User: I have an antibody Fv modelled against the TfoX N-terminal domain-containing protein of an Ardenticatenales bacterium.

Target: MTTSEEQYEEVVDELVFTEQVTPGKAFGMPCLYANGYLFAGLEAGELVMKLPEPERTRALKLPGASLFDPSGRDMPMREWVQVPVQHAALWNELAHAALAYIRSFPPKPPRTKRGKAEG

Starting design: VH: QVQLQESGPGLVKPSETLSLTCTVSGGSMSNRDISWIRQPPGKGLEWIGYIDDDGETNYNPSLKSRVTISVDTAKNQFSLNLNSVTAADTAVYYCARDILVETKHHPLKLILAVWGQGTPVTVSS VL: DIVMTQSPLSLPVTPGEPASMSCRSSQSLVDSDGINRLDWYLQKPGQSPQLLIYLASNRLSGVSDRFSGSGSGTNFTLKISRVEAEDVGVYYCMQRLQPPYTFGPGTKVDIK

Predicted starting complex, target first:
């Protein structure tokens, strides 16, 4: 396992132990769900999270952090931040902020298996 | 900048197997899905199938008995094999990939946005 | 299978004027999350299809704001506010609610 995978597992373990968070895989990356919604994952050794303000702005100021652009087509997401493993000491705090954010939305209706699966 | 390029023989004899490769370059996502679509000359688009990031396939029932989609993750290449071809299989063949987008209610969605330039295949004796 | 239809099949246009075309599905394209699984593509002559509008009404980044999509359920519309010569081609709708994914027959837009 890489350092980023080890640090991510620590985040997963803490959230699963203390919260109703479900680990999984979506879009080819390890990820975390709450209320049926994806709120965090590990992409290319970096923690990606849906963050509220002011946490999003603060996270974006971290060296090497950026808005998540999984397509590579200069189409960054507005609320998803990608945080390098050099800031792994902050990953738990940020993941808890992301969890709180996703819980502020209505729970997702149960999925069907009629189309290509999404997280 | 994810890019897709189809390749393979442009001429295939009836009853043989059509074999095409989609080579994926660029991009940093570990998403390994690919869809295949074809277009007969002067006609519309037909979805052939996909292989998802778990390696699971889903095929158009009209082609299911003859089609196999597979991946070589070491080469970042996807393959389409269509057995027992006839003139009806003459078409331009495209590979395409989903990209991930946000929606207003904050679930992530896949949309089929990245297409190769297509490769024409003629089935003829 | 979900059958997709489009009208008109041929749409002659004058540059600078608006254009509108429709797409209908044999069943509702609303998924369990309330999202309409309908996408619009343009295929210009000699090119591969390019995505314009996704999930009924969302314009892909880089697509001109002259394009807009609307509709829900079984009835969808694509509009071009001012047609330009570069808009010539065949417009396809595609449902991605359930396999087999299916396309409409296309609306061919030509300059008259």

How does it sit?

Reply: All structures and outcomes here are computed, and none has been checked by experiment. Numbering is sequential along each chain.

In CDR-H3, VH L100, L108 and L110 gather around target F27, with L100 also reaching target P70 and L108 meeting target M77 and W80. The target's charged C-terminal tail lies against both chains: its K116 pairs with VH D33 and D98, and its E118 with VH K109 and VL R37.

User: What does VL R37Q do?

Reply: Predicted affinity increases, and this design becomes the parent sequence. In CDR-L1, the arginine's salt bridge to target E118 gives way to a glutamine hydrogen bond with the backbone of target A117. VL D33 gains a salt bridge to target K108, while VH D98 and K109 lose theirs to the tail. Removing a positive charge may suit this lysine- and arginine-rich stretch, but the contacts alone don't establish why the trade pays.

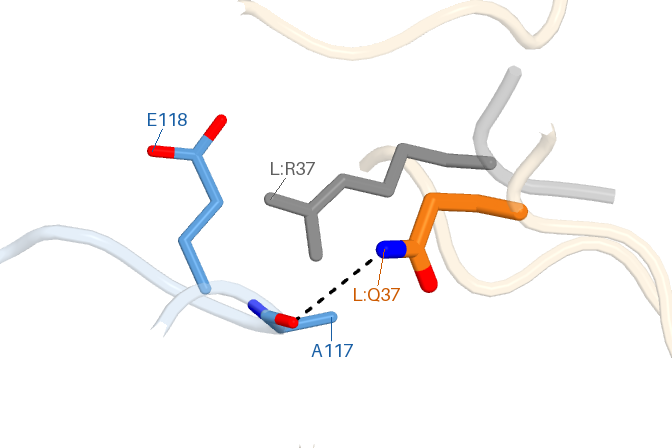
VL R37Q beside target A117 and E118, with the old side chain gray, the new one orange and target residues blue. Dashes in these pictures mark polar contacts in a single prediction; the discussion ignores those that don't recur across predictions.

User: And VH R32M/H105M?

Reply: Computed binding stays about the same, so neither mutation is kept. VH R32 in CDR-H1 hydrogen-bonds to the backbone of target F27, whereas methionine only grazes F27 and P70. Neighbouring VH N31 picks up a backbone bond to F27, which may compensate. VH 105 makes only faint contact as either histidine or methionine.

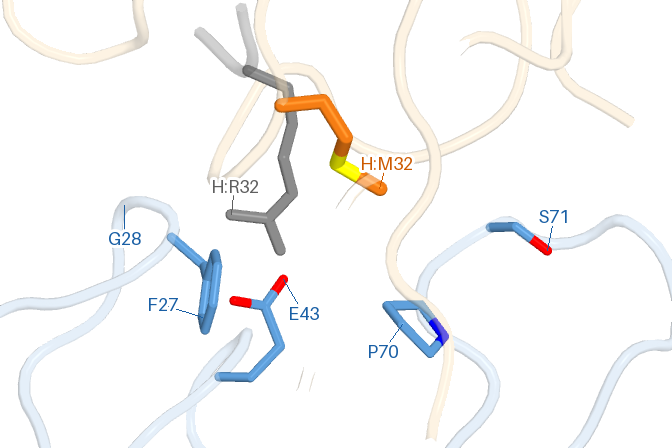
VH R32M with target F27, G28, E43, P70 and S71.

User: What about VH D53E/L100F?

Reply: This pair is predicted to impair binding severely and is discarded. In the parent sequence, VH D53 in CDR-H2 hydrogen-bonds to the backbone of target G28, and VH L100 nestles against target F27, P70 and M77. The new design has no reliable placement, so its contacts can't be read. Both side chains grow and could crowd a close fit, but either might be responsible.

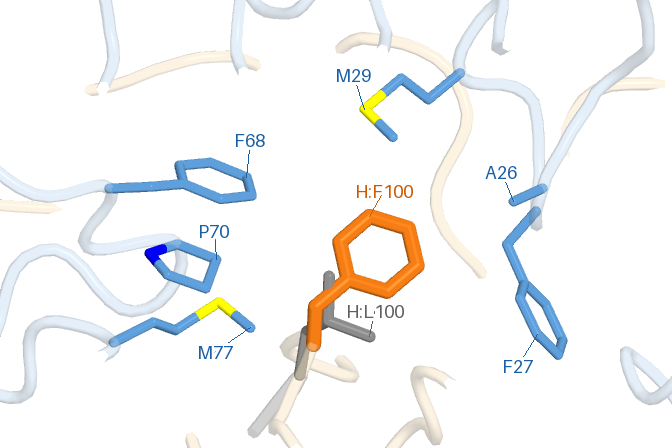
VH L100F with target F27, F68, P70 and M77.

User: How does VH E102D/VL Y101E fare?

Reply: Computed binding goes down sharply, and the parent sequence stays. VH E102 lies against target M77, R78 and W80, forming a salt bridge to R78 and hydrogen bonds to the R78 and E79 backbone. The shorter aspartate retains just the M77 contact and the E79 bond. In CDR-L3, VL Y101 only skims target K116 and A117, while glutamate there pairs with target R114. Lost reach at VH 102 is a plausible cause, though the whole pose shifts and the two effects can't be separated.

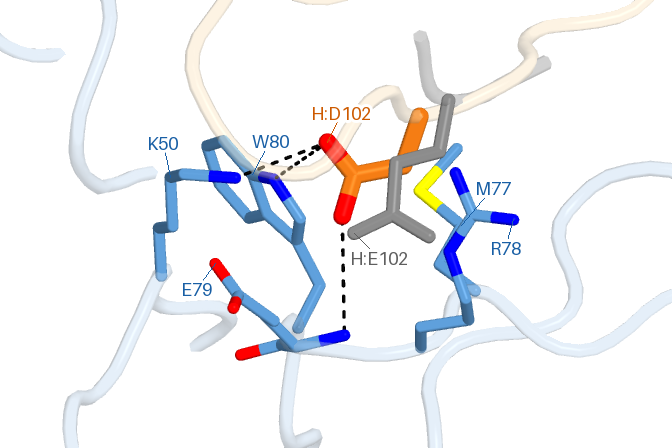
VH E102D with target K50, M77, R78, E79 and W80.

User: What happens with VH I99A/VL Q37R?

Reply: Predicted affinity decreases steeply, so both are dropped. Alanine removes most of the VH side chain resting on target S71, and arginine replaces the VL glutamine bonded to target A117. No dependable pose emerges. The reversion undoes an earlier gain, but the starting design does find a pose with that arginine, which suggests that trimming VH I99 also hurts.

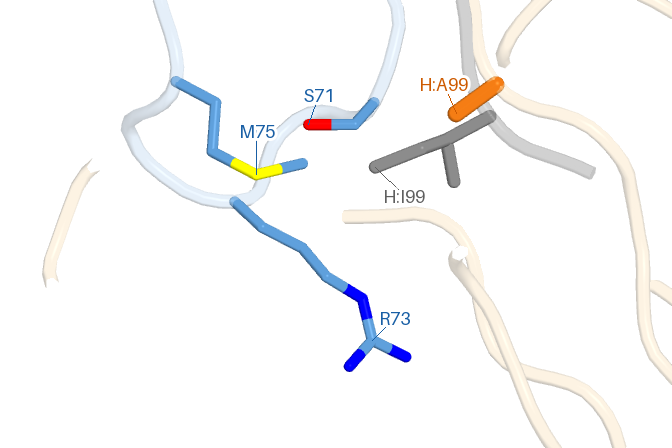
VH I99A with target S71, R73 and M75.

User: And VH N31L/P107D?

Reply: Computed binding goes up, and both mutations enter the parent sequence. VH N31 has no lasting contact, whereas leucine settles against target F27. In CDR-H3, VH P107 leans on target Y37, while aspartate forms salt bridges with target K108 and R111. VH H106 now covers Y37, and VH E102 exchanges its R78 and E79 contacts for a salt bridge to target K50 and a hydrogen bond to W80. A nonpolar group beside an aromatic ring and an acid among basic residues both make chemical sense, but neither can be credited alone.

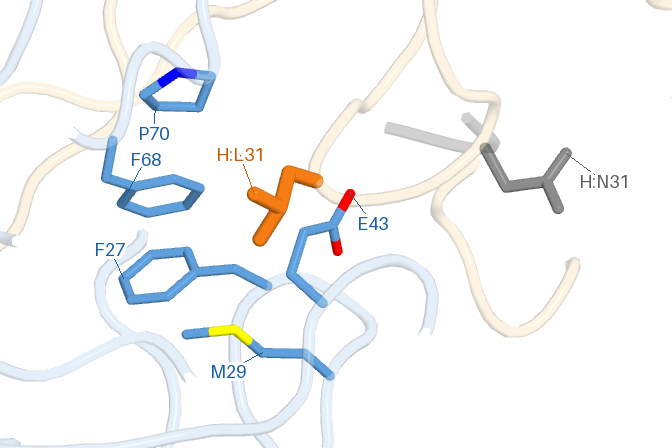
VH N31L with target F27, M29, E43, F68 and P70, the old binder laid onto the new pose.

User: What does VH R32M/VL Y101G give?

Reply: Predicted affinity holds roughly level, and the parent sequence is unchanged. VH R32 now only brushes target F27, as VL Y101 does target A117, and neither replacement keeps a steady contact. Both side chains seem dispensable in this pose.

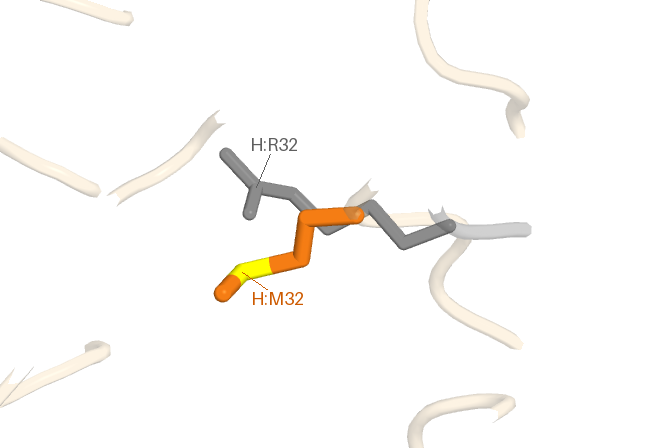
VH R32M, with no target residue near enough to draw.

User: How about VH R32A/VL L97V?

Reply: There is little change in computed binding, so these aren't adopted. Alanine grazes target F27 much as the arginine does. In CDR-L3, leucine lightly touches target A117 and E118, and valine only E118. Shortening such peripheral side chains apparently costs little.

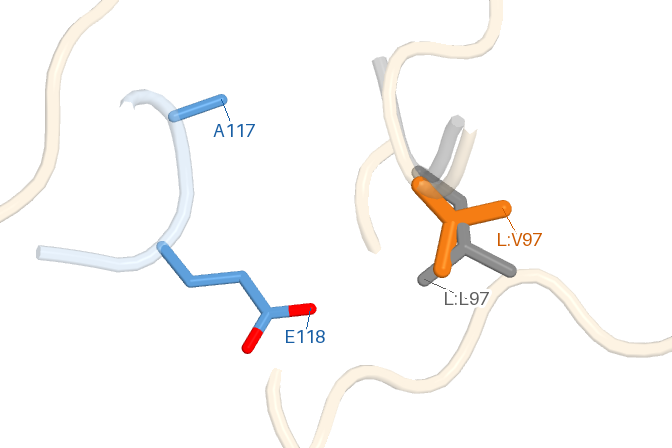
VL L97V with target A117 and E118.

User: And VH L31K/L108I?

Reply: The pair is predicted to leave binding much as it is, and isn't retained. Lysine at VH 31 makes only glancing contact with target F27 and G28, in place of leucine's closer fit on F27. Isoleucine at VH 108 keeps target F27 and W80 but loses L38, while VH L100 gains target F68. Leucine at VH 31 therefore doesn't look essential, and VH 108 seems to accept a similar nonpolar shape.

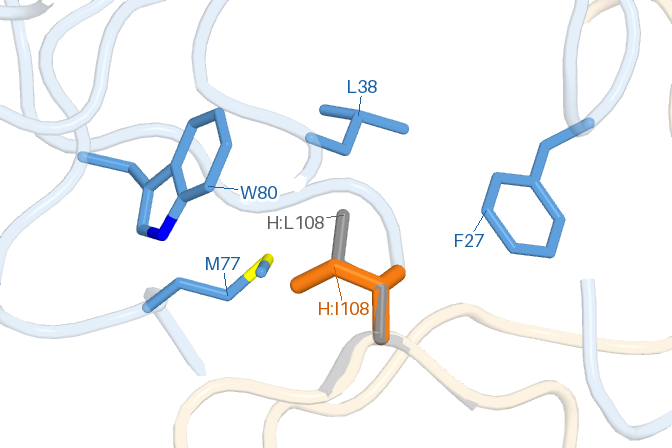
VH L108I with target F27, L38, M77 and W80.

User: What does VH K104E do?

Reply: Computed binding hardly moves, so lysine stays. Neither residue at this CDR-H3 position holds a contact with the target, which probably explains why reversing the charge matters so little.

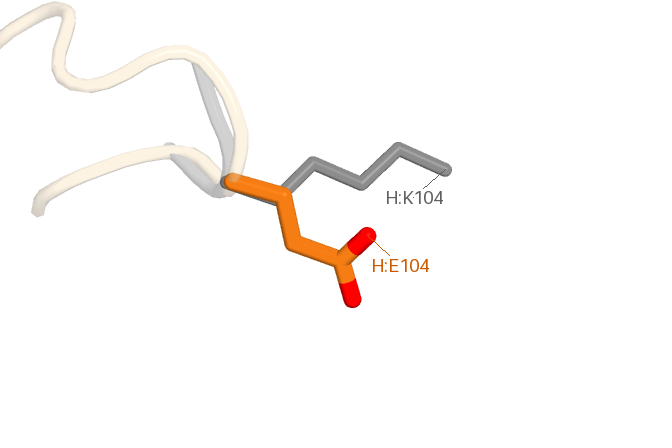
VH K104E, with no target residue within drawing range.

User: What about VH L100I/VL P99S?

Reply: Predicted affinity is essentially unchanged, and the parent sequence stands. Isoleucine preserves leucine's contacts with target F27 and P70 and adds M77, so this patch appears to take either aliphatic residue. VL 99 has no stable contact as proline or serine.

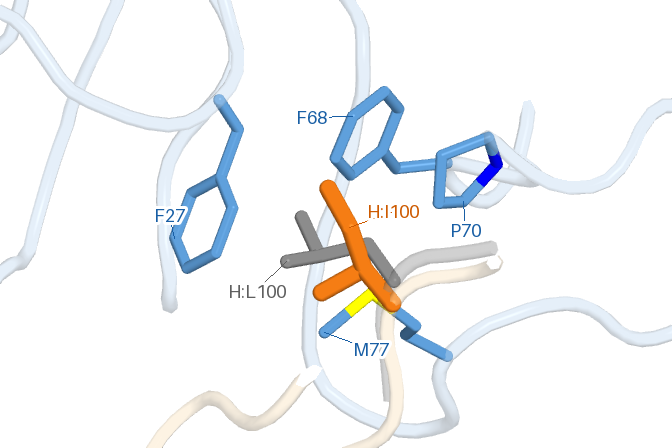
VH L100I with target F27, F68, P70 and M77.

User: And VH Y50E/VL L60W?

Reply: Computed binding remains similar, and neither is carried forward. VH Y50 in CDR-H2 only skims target K116, and glutamate forms no lasting contact despite its complementary charge. In CDR-L2, tryptophan rests on target M75 just as leucine does, with no evident benefit from its larger surface.

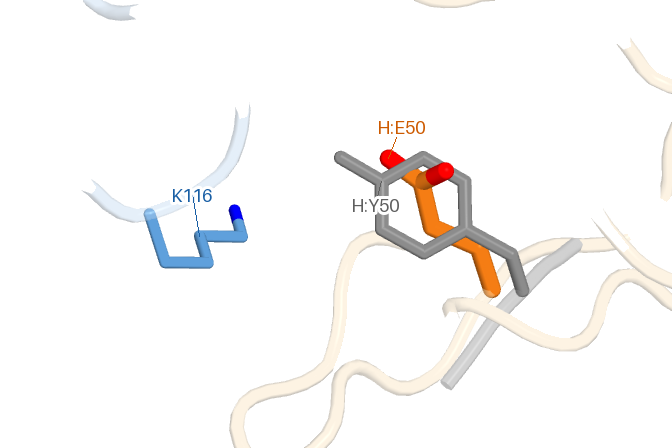
VH Y50E with target K116.

User: How does VH H105S/A113L do?

Reply: It is predicted to improve binding and becomes the parent sequence. Serine at VH 105 brushes target Y37, as histidine does. Leucine at VH 113 lightly reaches target S71 and R73, where alanine has no steady contact. The clearer changes lie elsewhere in CDR-H3: VH L110 sits against target A117 and bonds to it backbone to backbone, and VH K109 meets target E118, though VH E102 loses its packing against target W80. The loop may be settling better against the tail, through either mutation or both.

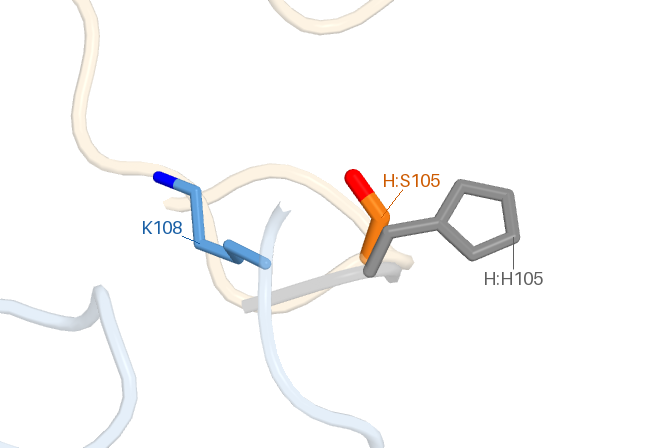
VH H105S with target K108.

User: What happens with VL R96G?

Reply: Predicted affinity decreases, so arginine is kept. VL R96 in CDR-L3 lies against target A117, while glycine only grazes target R114 and G115. The salt bridge from VH D52 to target K116 disappears, along with the VH K109 contact to E118 and the VH L110 backbone bond to A117. New contacts from VH Q1 and V2 to target G72 and S71 don't make up for it. The arginine probably helps hold the tail in place, although glycine could also loosen CDR-L3.

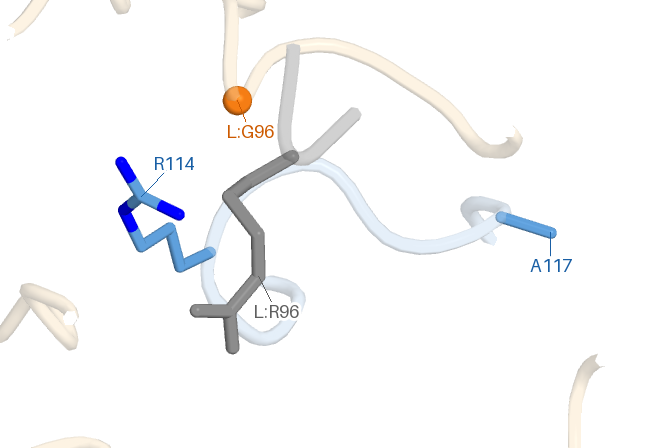
VL R96G with target R114 and A117.

User: And VH S30A?

Reply: Computed binding is about even, and serine stays. Its hydrogen bond from CDR-H1 to target E43 becomes a faint alanine contact, while VH E102 regains its packing against target W80. That bond seems to be worth little, or its loss is offset.

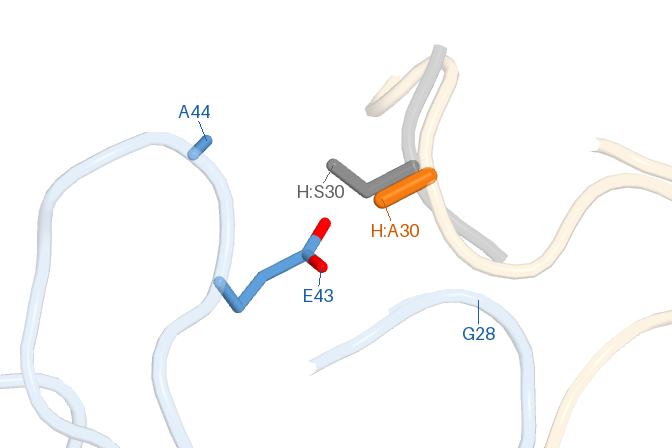
VH S30A with target G28, E43 and A44.

User: Which design is best overall, and what does this target want from a binder?

Reply: The best carries VH N31L/H105S/P107D/A113L and VL R37Q. Its predicted binding is far better than the starting design's, and its interface is modelled with confidence.

Final design: VH: QVQLQESGPGLVKPSETLSLTCTVSGGSMSLRDISWIRQPPGKGLEWIGYIDDDGETNYNPSLKSRVTISVDTAKNQFSLNLNSVTAADTAVYYCARDILVETKSHDLKLILLVWGQGTPVTVSS VL: DIVMTQSPLSLPVTPGEPASMSCRSSQSLVDSDGINQLDWYLQKPGQSPQLLIYLASNRLSGVSDRFSGSGSGTNFTLKISRVEAEDVGVYYCMQRLQPPYTFGPGTKVDIK

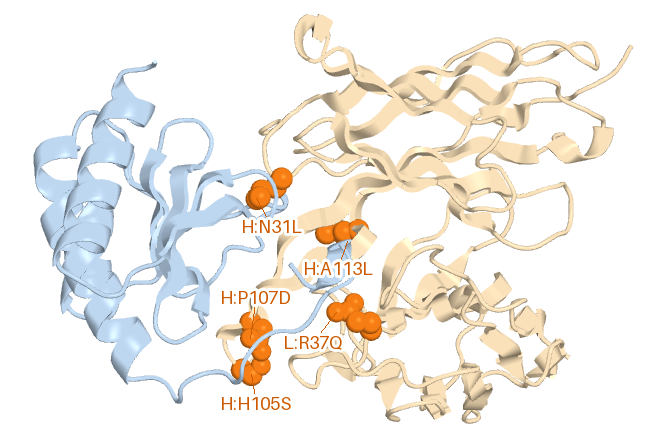
The final complex, with the target pale blue, the binder pale orange and side chains that differ from the start as orange spheres.

The predictions favor a nonpolar cluster around target F27, made by VH L100, L108 and L110, with VH L31 at its edge. Leucine or isoleucine serves at VH 100 and 108. Nearby, they favor keeping VH I99 against target S71 and a full-length glutamate at VH 102, reaching target K50 and W80.

Along the basic tail, the favored design places acids where they have partners: VH D33 and D52 at target K116, VH D107 at target K108, and VL D33 at target K108, R111 and R114. Adding acid at VH 50 or 104, where it finds no partner, brings no predicted gain. Single mutations give the clearest lessons, favoring glutamine over arginine at VL 37 and arginine over glycine at VL 96, where it lies against target A117.

VH 30, 32 and 104 look permissive. The predictions argue against stripping the side chain from VL 96, and against the combinations that enlarge VH 53 and 100, shorten VH 102 while acidifying VL 101, or trim VH 99 while restoring VL R37, though the blame within each pair remains uncertain.